# Editing a nanobody against a putative pterin-4-alpha-carbinolamine dehydratase

The target is a putative pterin-4-alpha-carbinolamine dehydratase from Gammaproteobacteria, possibly a single domain of the protein. The binder is a 113-residue nanobody.

Target sequence: MSLSERQCRPCEGGTERLPVERARKLLRQLEDWRMDADGLEIKRTFRIEGFSRVLDFINRLAWLSHRQGHHPDFRVFPGGCVVRYSTHAIGGLSENDFICAARLDRLARD

Starting nanobody: EVQLVESGGGVVQPGGSLRLSCVASRISIRFNSLAWYRQTPGNQRDWLATISNVGERNYADSVKGRFTVSRDNAKNTVYLQMNSLRPEDTALYYCRDFTGSYWGQGTLVTVSS

A model of the two together, with the target as the first chain:
Amino acid sequence: MSLSERQCRPCEGGTERLPVERARKLLRQLEDWRMDADGLEIKRTFRIEGFSRVLDFINRLAWLSHRQGHHPDFRVFPGGCVVRYSTHAIGGLSENDFICAARLDRLARD
Amino acid sequence: EVQLVESGGGVVQPGGSLRLSCVASRISIRFNSLAWYRQTPGNQRDWLATISNVGERNYADSVKGRFTVSRDNAKNTVYLQMNSLRPEDTALYYCRDFTGSYWGQGTLVTVSS
């Protein structure tokens, strides 16, 4: 089952941060996402022409986040949006971050 | 312009205690999750604790029961109370704000006899 077809699971007590090696393996299943040097977050910049279309993307991102129960941090600018996934409750990356990134990539192709 | 300043580090004997502070400027912490990390030479930063904007606290297993994170929104400050310190707790301690991925400069904690 591909990442974009998986469902995020709630972060409960005992959720484990991914080791960097496992995070890198998951990262290889994504395009255009980059992981930071410490293995704590993944980031992608979405270039979108037209500010109204940027806001449409943000609304679609909000619906995805709601359905998955997992939210990114993001910065909106007139030419696009920088999206960052991490799992704040564990201070690093979980599988949810990669699942959401893959689903967002699929959503952005639409 | 957003700035996080860690303080409270120093030299302490094993079994001792220290309280670290992280003072934020140019951002109100009341809406943000903040976290503490530490780093030893040659290693990546290790997460220790997160405190959410509503006061929910999470800890790494390595410090659970010894470290307590807290916040004071009026002072725009997050604290890390460290008890029962061990030599392996020697590290540079960082505060992080997730919203813009901001980090402080760190405060050094040395635990030695």

The site is mostly loops: one stretch runs from target Ala37 to Glu41, and another includes Ser86 and His88 to Gly92. Strand residues Asp73 and Arg84, loop residue Arg17 and helix residue Val20 complete it. Numbering is sequential along each chain and follows no antibody scheme.

All structures and outcomes here are computed, and none has been checked by experiment. Each design is compared with the parent sequence, meaning the best one so far.

## 1. p.Thr99Gln

This CDR3 edit is expected to help greatly. Binder Thr99 makes a backbone hydrogen bond to target Arg84, and glutamine keeps it, while binder Ser33 gains packing against target His88. Trading a beta-branched side chain for a longer, more flexible one may let the loop settle differently, though the contacts hardly explain so large a gain. This design becomes the parent sequence.

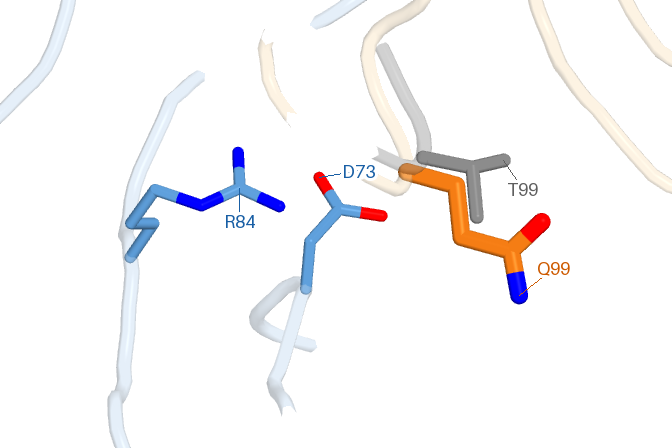
The p.Thr99Gln edit near target Asp73 and Arg84, with the old side chain in gray, the new one in orange and target residues in blue. Here and below, any dashes link polar atoms that lie close in one sampled model; the text goes by what most predictions agree on, which may be fewer bonds.

## 2. p.Asn58Lys + p.Ser101Ala

Together these edits are expected to hurt. In the binder's CDR2, Lys58 rests against target Ala89 as asparagine does. In CDR3, Ser101 hydrogen-bonds to target Glu41 and packs against Arg84, whereas the smaller alanine, lacking a hydroxyl, only grazes them. That loss is a plausible cause, but the lysine may share the blame. Neither edit is kept.

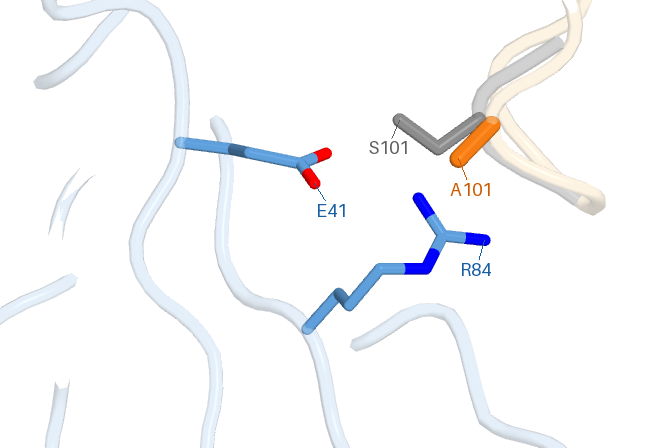
The p.Ser101Ala edit beside target Glu41 and Arg84.

## 3. p.Ser33Asp + p.Gly100Phe

The pair is expected to help. Like the serine it replaces, Asp33 in the binder's CDR1 hydrogen-bonds to target His88 and lies against it. A carboxylate is a strong acceptor and may suit the histidine better. In CDR3, Phe100 makes only the glancing contact with target Arg84 that glycine makes, though it could restrict the loop's motion. The credit cannot be divided, and both edits enter the parent sequence.

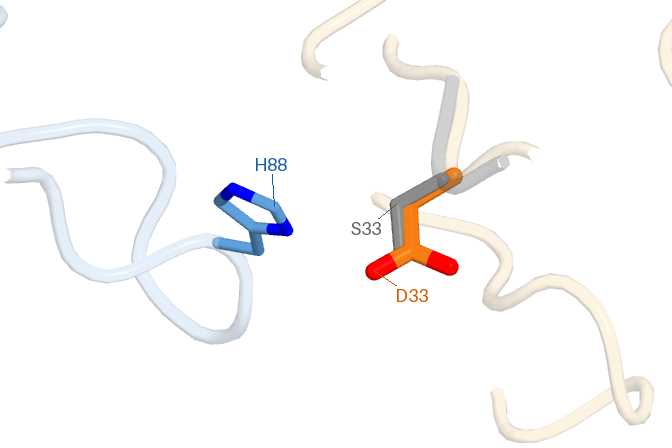
The p.Ser33Asp edit next to target His88.

## 4. p.Ser52Phe

Little change is expected from this CDR2 edit. Binder Ser52 has no lasting contact with the target, while the phenylalanine ring reaches target His88 and Ala89. Added contact need not bring an advantage, and the parent sequence keeps serine.

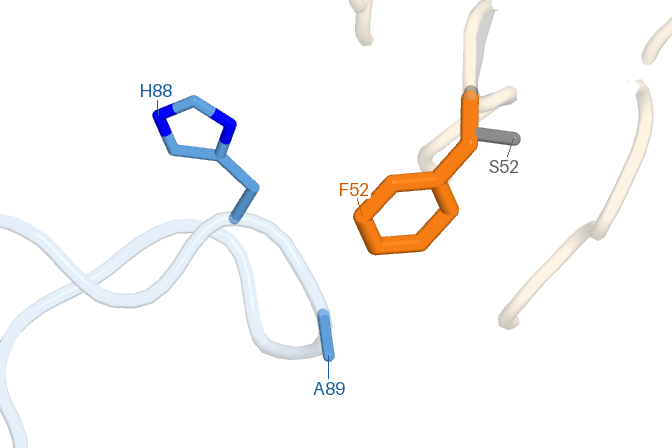
The p.Ser52Phe edit with target His88 and Ala89.

## 5. p.Ser101Ile

Isoleucine here is expected to neither help nor hurt. The binder loses the serine's hydrogen bond to target Glu41 but still packs against Arg84, and binder Arg96 now lies near that like-charged arginine. The hydrogen bond therefore seems dispensable, at least when packing survives. Ser101 stays.

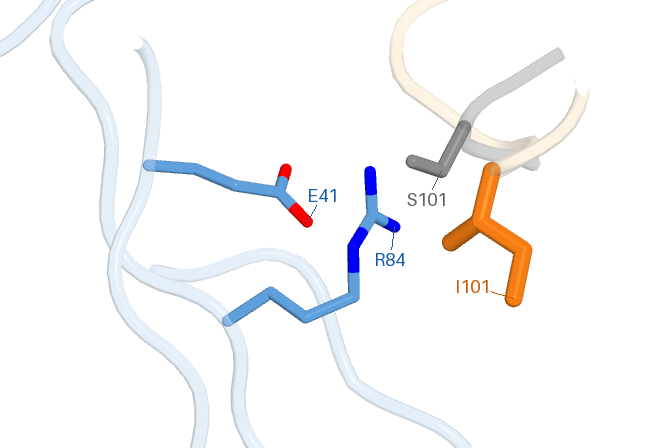
The p.Ser101Ile edit beside target Glu41 and Arg84.

## 6. p.Phe98Leu

This CDR3 substitution is expected to hurt. Binder Phe98 packs against target His88 and makes a backbone hydrogen bond to Arg84, and leucine keeps only the packing. Binder Ser101 also stops packing against Arg84, while binder Arg96 comes close to that residue's positive charge. Since a backbone bond is lost through a side-chain edit, the ring may help position the loop. The edit is dropped.

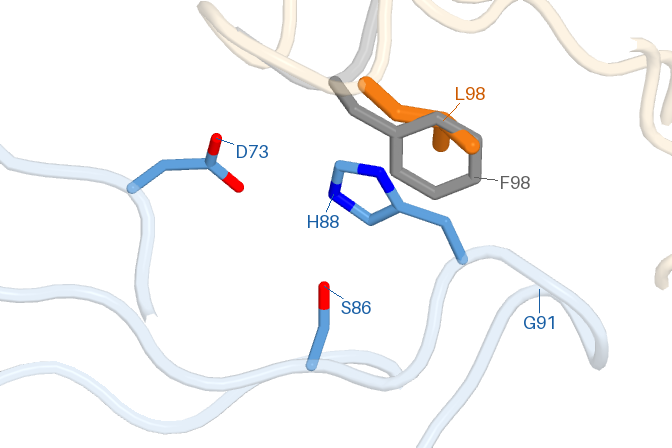
The p.Phe98Leu edit among target Asp73, Ser86, His88 and Gly91.

## 7. p.Ser28Leu + p.Ser52Phe

The expected effect is negligible. Binder position 28, in CDR1, makes no regular target contact as either serine or leucine, and Phe52 again meets target His88 and Ala89. A salt bridge appears between binder Asp46 and target Arg17, with no evident benefit. The parent sequence is unchanged.

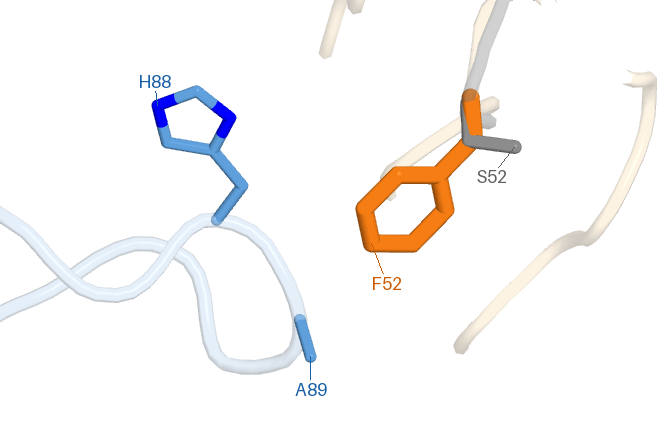
The p.Ser52Phe edit alongside target His88 and Ala89.

## 8. p.Leu34Met

Methionine is expected to perform much like leucine. Neither side chain at this CDR1 position of the binder engages the target consistently, and both are hydrophobic and similar in size. Leu34 is retained.

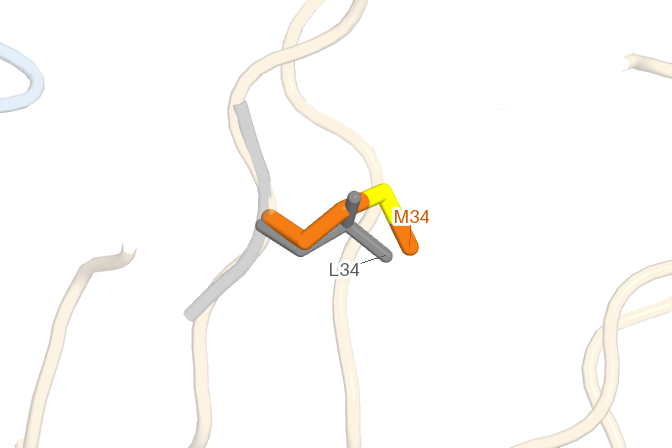
The p.Leu34Met edit, with no target residue near enough to draw.

## 9. p.Asn53Ser

No appreciable help or harm is expected. One small polar residue replaces another in the binder's CDR2, and neither holds a contact with the target. The edit is not carried forward.

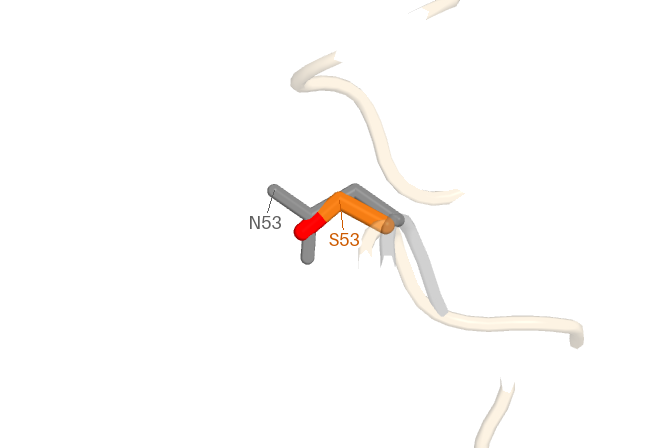
The p.Asn53Ser edit, with no target residue within drawing range.

## 10. p.Asp33Trp + p.Phe100Tyr

These two edits are expected to hurt. Binder Trp33 still leans on target His88 but gives up the aspartate's hydrogen bond. Binder Tyr100, like phenylalanine, just brushes target Arg84. The contacts point toward position 33, although this design does not isolate it. Both edits are discarded.

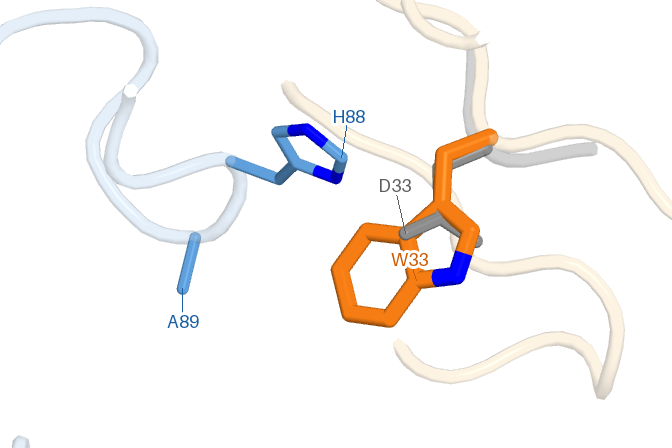
The p.Asp33Trp edit near target His88 and Ala89.

## 11. p.Phe98Trp

The larger ring is expected to hurt. Binder Trp98 retains the backbone hydrogen bond to target Arg84 and the packing on His88, and also reaches Leu40, Ser86 and Gly91. Binder Ser101 gains a hydrogen bond to Arg84.

Elsewhere, however, binder framework residues Gln44 and Arg45 stop packing against target Asp38, and Arg45 loses its backbone hydrogen bond to it. The extra bulk may shift the nanobody, improving the local fit at the expense of the framework's. Phe98 remains.

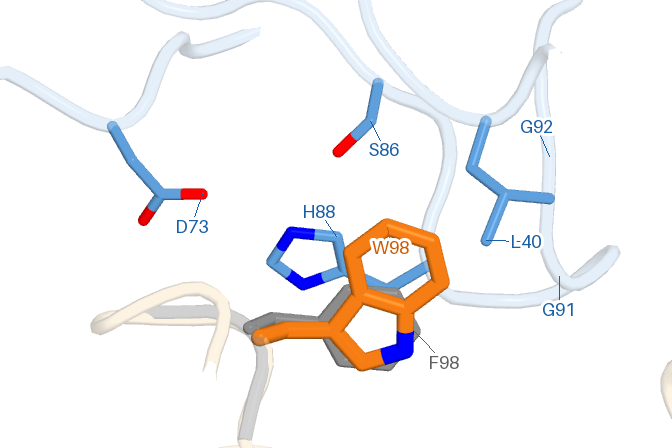
The p.Phe98Trp edit amid target Leu40, Asp73, Ser86, His88, Gly91 and Gly92.

## 12. p.Asn58Trp

This edit is expected to leave matters about as they are. Binder Trp58 packs against target Ala89, just as asparagine does, and finds no new partner. Alanine offers little surface for a large ring, which may be why the added size brings nothing. The parent sequence keeps Asn58.

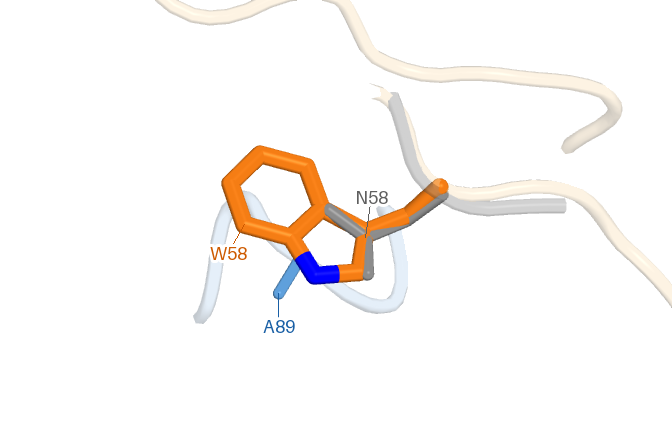
The p.Asn58Trp edit next to target Ala89.

## 13. p.Ser52Phe + p.Asn53Ser

Combined, these CDR2 edits are expected to make little difference. Binder Phe52 once more adds contact with target His88 and Ala89, while position 53 stays disengaged. Each is neutral alone, and pairing them reveals no cooperation. Neither is adopted.

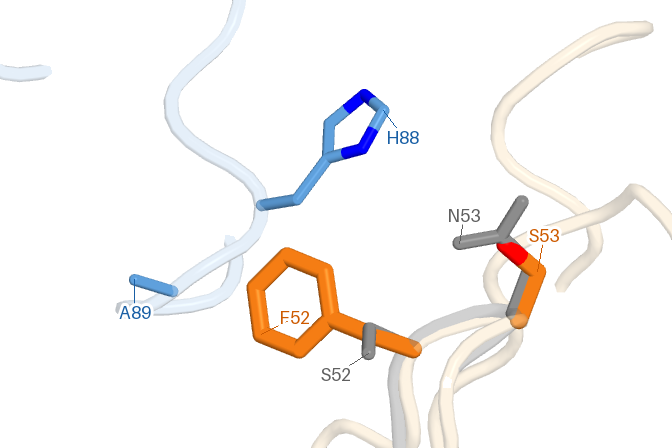
The p.Ser52Phe + p.Asn53Ser edits with target His88 and Ala89.

## 14. p.Asp33Tyr + p.Ser101Tyr

This combination is expected to hurt severely. In the parent sequence, binder Asp33 hydrogen-bonds to target His88 and binder Ser101 to target Glu41. With both replaced by bulky tyrosines, no reliable binding arrangement is predicted, so the new contacts cannot be read. Crowding is possible, but neither edit can be singled out, and both are rejected.

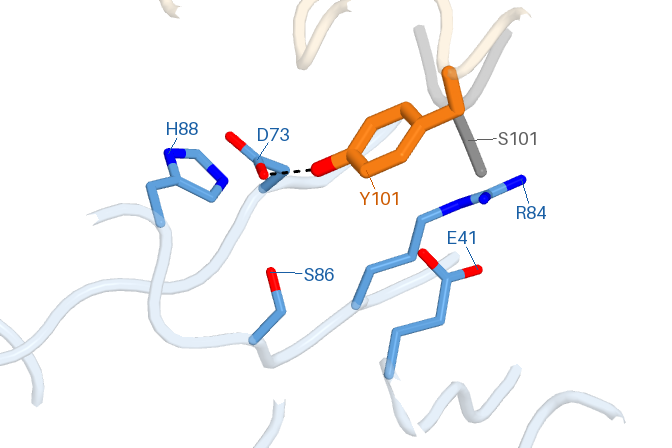
The p.Ser101Tyr edit among target Glu41, Asp73, Arg84, Ser86 and His88.

## 15. p.Asp33Ala + p.Ser101Ile

The two edits are expected to hurt considerably. Binder Ala33 loses the aspartate's hydrogen bond and scarcely reaches target His88. Ile101 loses the bond to target Glu41 but packs against Arg84, as in design 5. Because the isoleucine is neutral alone, the alanine is the likelier cause, though the edits could interact. The parent sequence stands.

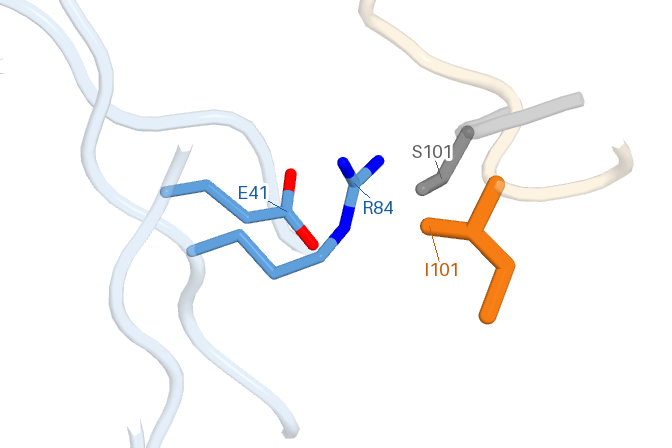
The p.Ser101Ile edit near target Glu41 and Arg84.

## 16. p.Asp33Leu

By itself, this edit is expected to hurt a great deal. Leucine resembles aspartate in shape and still packs against target His88, but its side chain cannot hydrogen-bond. Binder Thr50 loses its packing on His88, and binder Ser101 its packing on target Arg84. A new contact between binder Gln44 and target Val20 does not compensate.

With position 33 isolated, the result suggests that His88 favors a polar partner there, consistent with the tryptophan, tyrosine and alanine designs. Asp33 is kept.

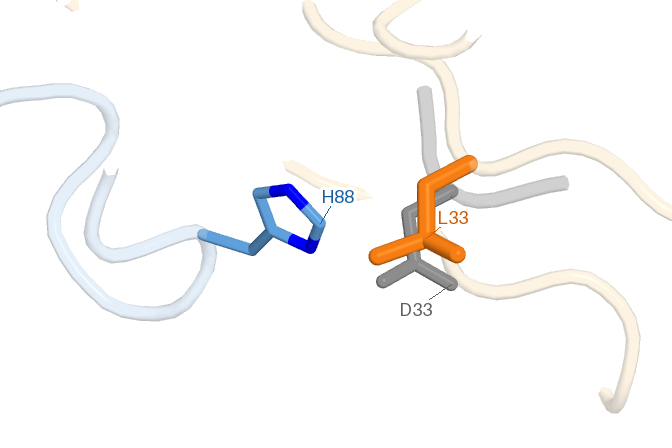
The p.Asp33Leu edit beside target His88.

## 17. p.Phe98Trp + p.Ser101Val

This CDR3 pair is expected to hurt substantially. Binder Trp98 keeps its backbone hydrogen bond to target Arg84 and contacts Ser86 and Gly91 as well as His88. Binder Arg45 again loses its backbone bond to target Asp38, although binder Trp103 gains a hydrogen bond to that aspartate.

Val101 has only marginal contact with target Glu41 and Arg84, both of which serine engages. The penalty exceeds that of tryptophan alone, suggesting that valine adds harm in this setting. Neither edit is retained.

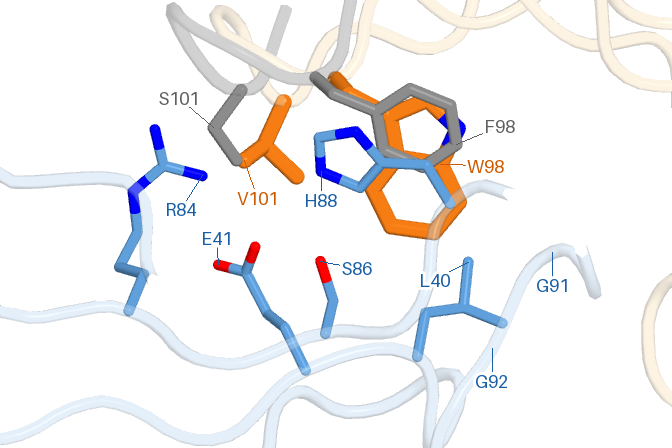
The p.Phe98Trp + p.Ser101Val edits with target Leu40, Glu41, Arg84, Ser86, His88, Gly91 and Gly92.

## 18. p.Ile29Val + p.Glu56Thr

Essentially no change is expected. Binder position 29 in CDR1 and position 56 in CDR2 lack persistent target contacts before and after, which may be why losing a methyl group and a charge matters so little. Both edits are left out.

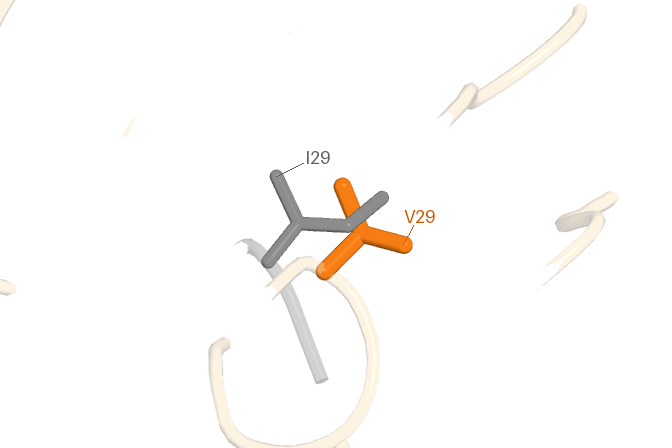
The p.Ile29Val edit, with no target residue close enough to show.

## The resulting nanobody

The best overall is design 3, which carries p.Ser33Asp + p.Thr99Gln + p.Gly100Phe. It is predicted to be far better than the starting nanobody, with moderate confidence in the modelled interface.

Final nanobody: EVQLVESGGGVVQPGGSLRLSCVASRISIRFNDLAWYRQTPGNQRDWLATISNVGERNYADSVKGRFTVSRDNAKNTVYLQMNSLRPEDTALYYCRDFQFSYWGQGTLVTVSS

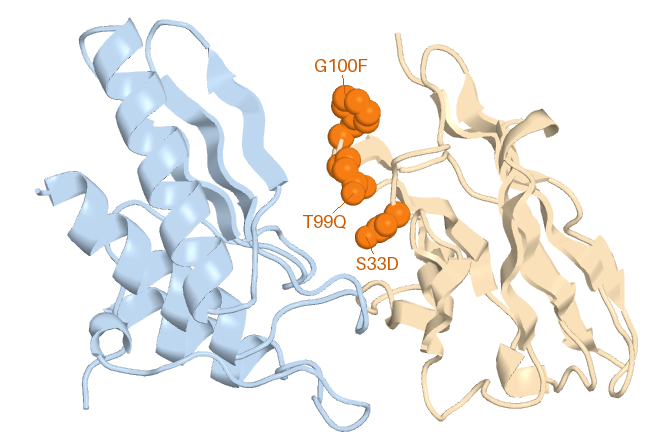
The whole final complex, with the target in pale blue, the binder in pale orange and the side chains that differ from the start as orange spheres.

## What the predictions favor at this site

The predictions favor a hydrogen-bonding side chain at binder position 33, facing target His88. Aspartate is present in the best design, and every replacement tried loses ground, whether alone or paired. Binder Thr50 also packs against His88 and hydrogen-bonds to its backbone.

In CDR3, the preferred residues are phenylalanine at 98, where leucine and tryptophan both fare worse, and glutamine over threonine at 99. Both make backbone hydrogen bonds to target Arg84. Phe100 belongs to the best design, but its own contribution is unresolved. Position 101 accepts serine or isoleucine, each packing against Arg84, while alanine, valine and tyrosine appear only in unfavorable pairs. Binder Arg96, never edited, forms a salt bridge with target Glu41.

The unedited framework carries much of the remaining interface. Binder Tyr37, Trp47 and Trp103 together cover target Leu40 and Ala89 to Gly91 with aromatic surface. Binder Gln44 hydrogen-bonds to the backbone of target Ala37, and binder Arg45 forms a salt bridge with Asp38.

Larger rings at binder positions 52 and 58 bring no predicted gain, nor do the edits tried away from the interface. Above all, the predictions favor keeping the polar contact with His88 and avoiding CDR3 bulk that loosens the framework's hold on Asp38.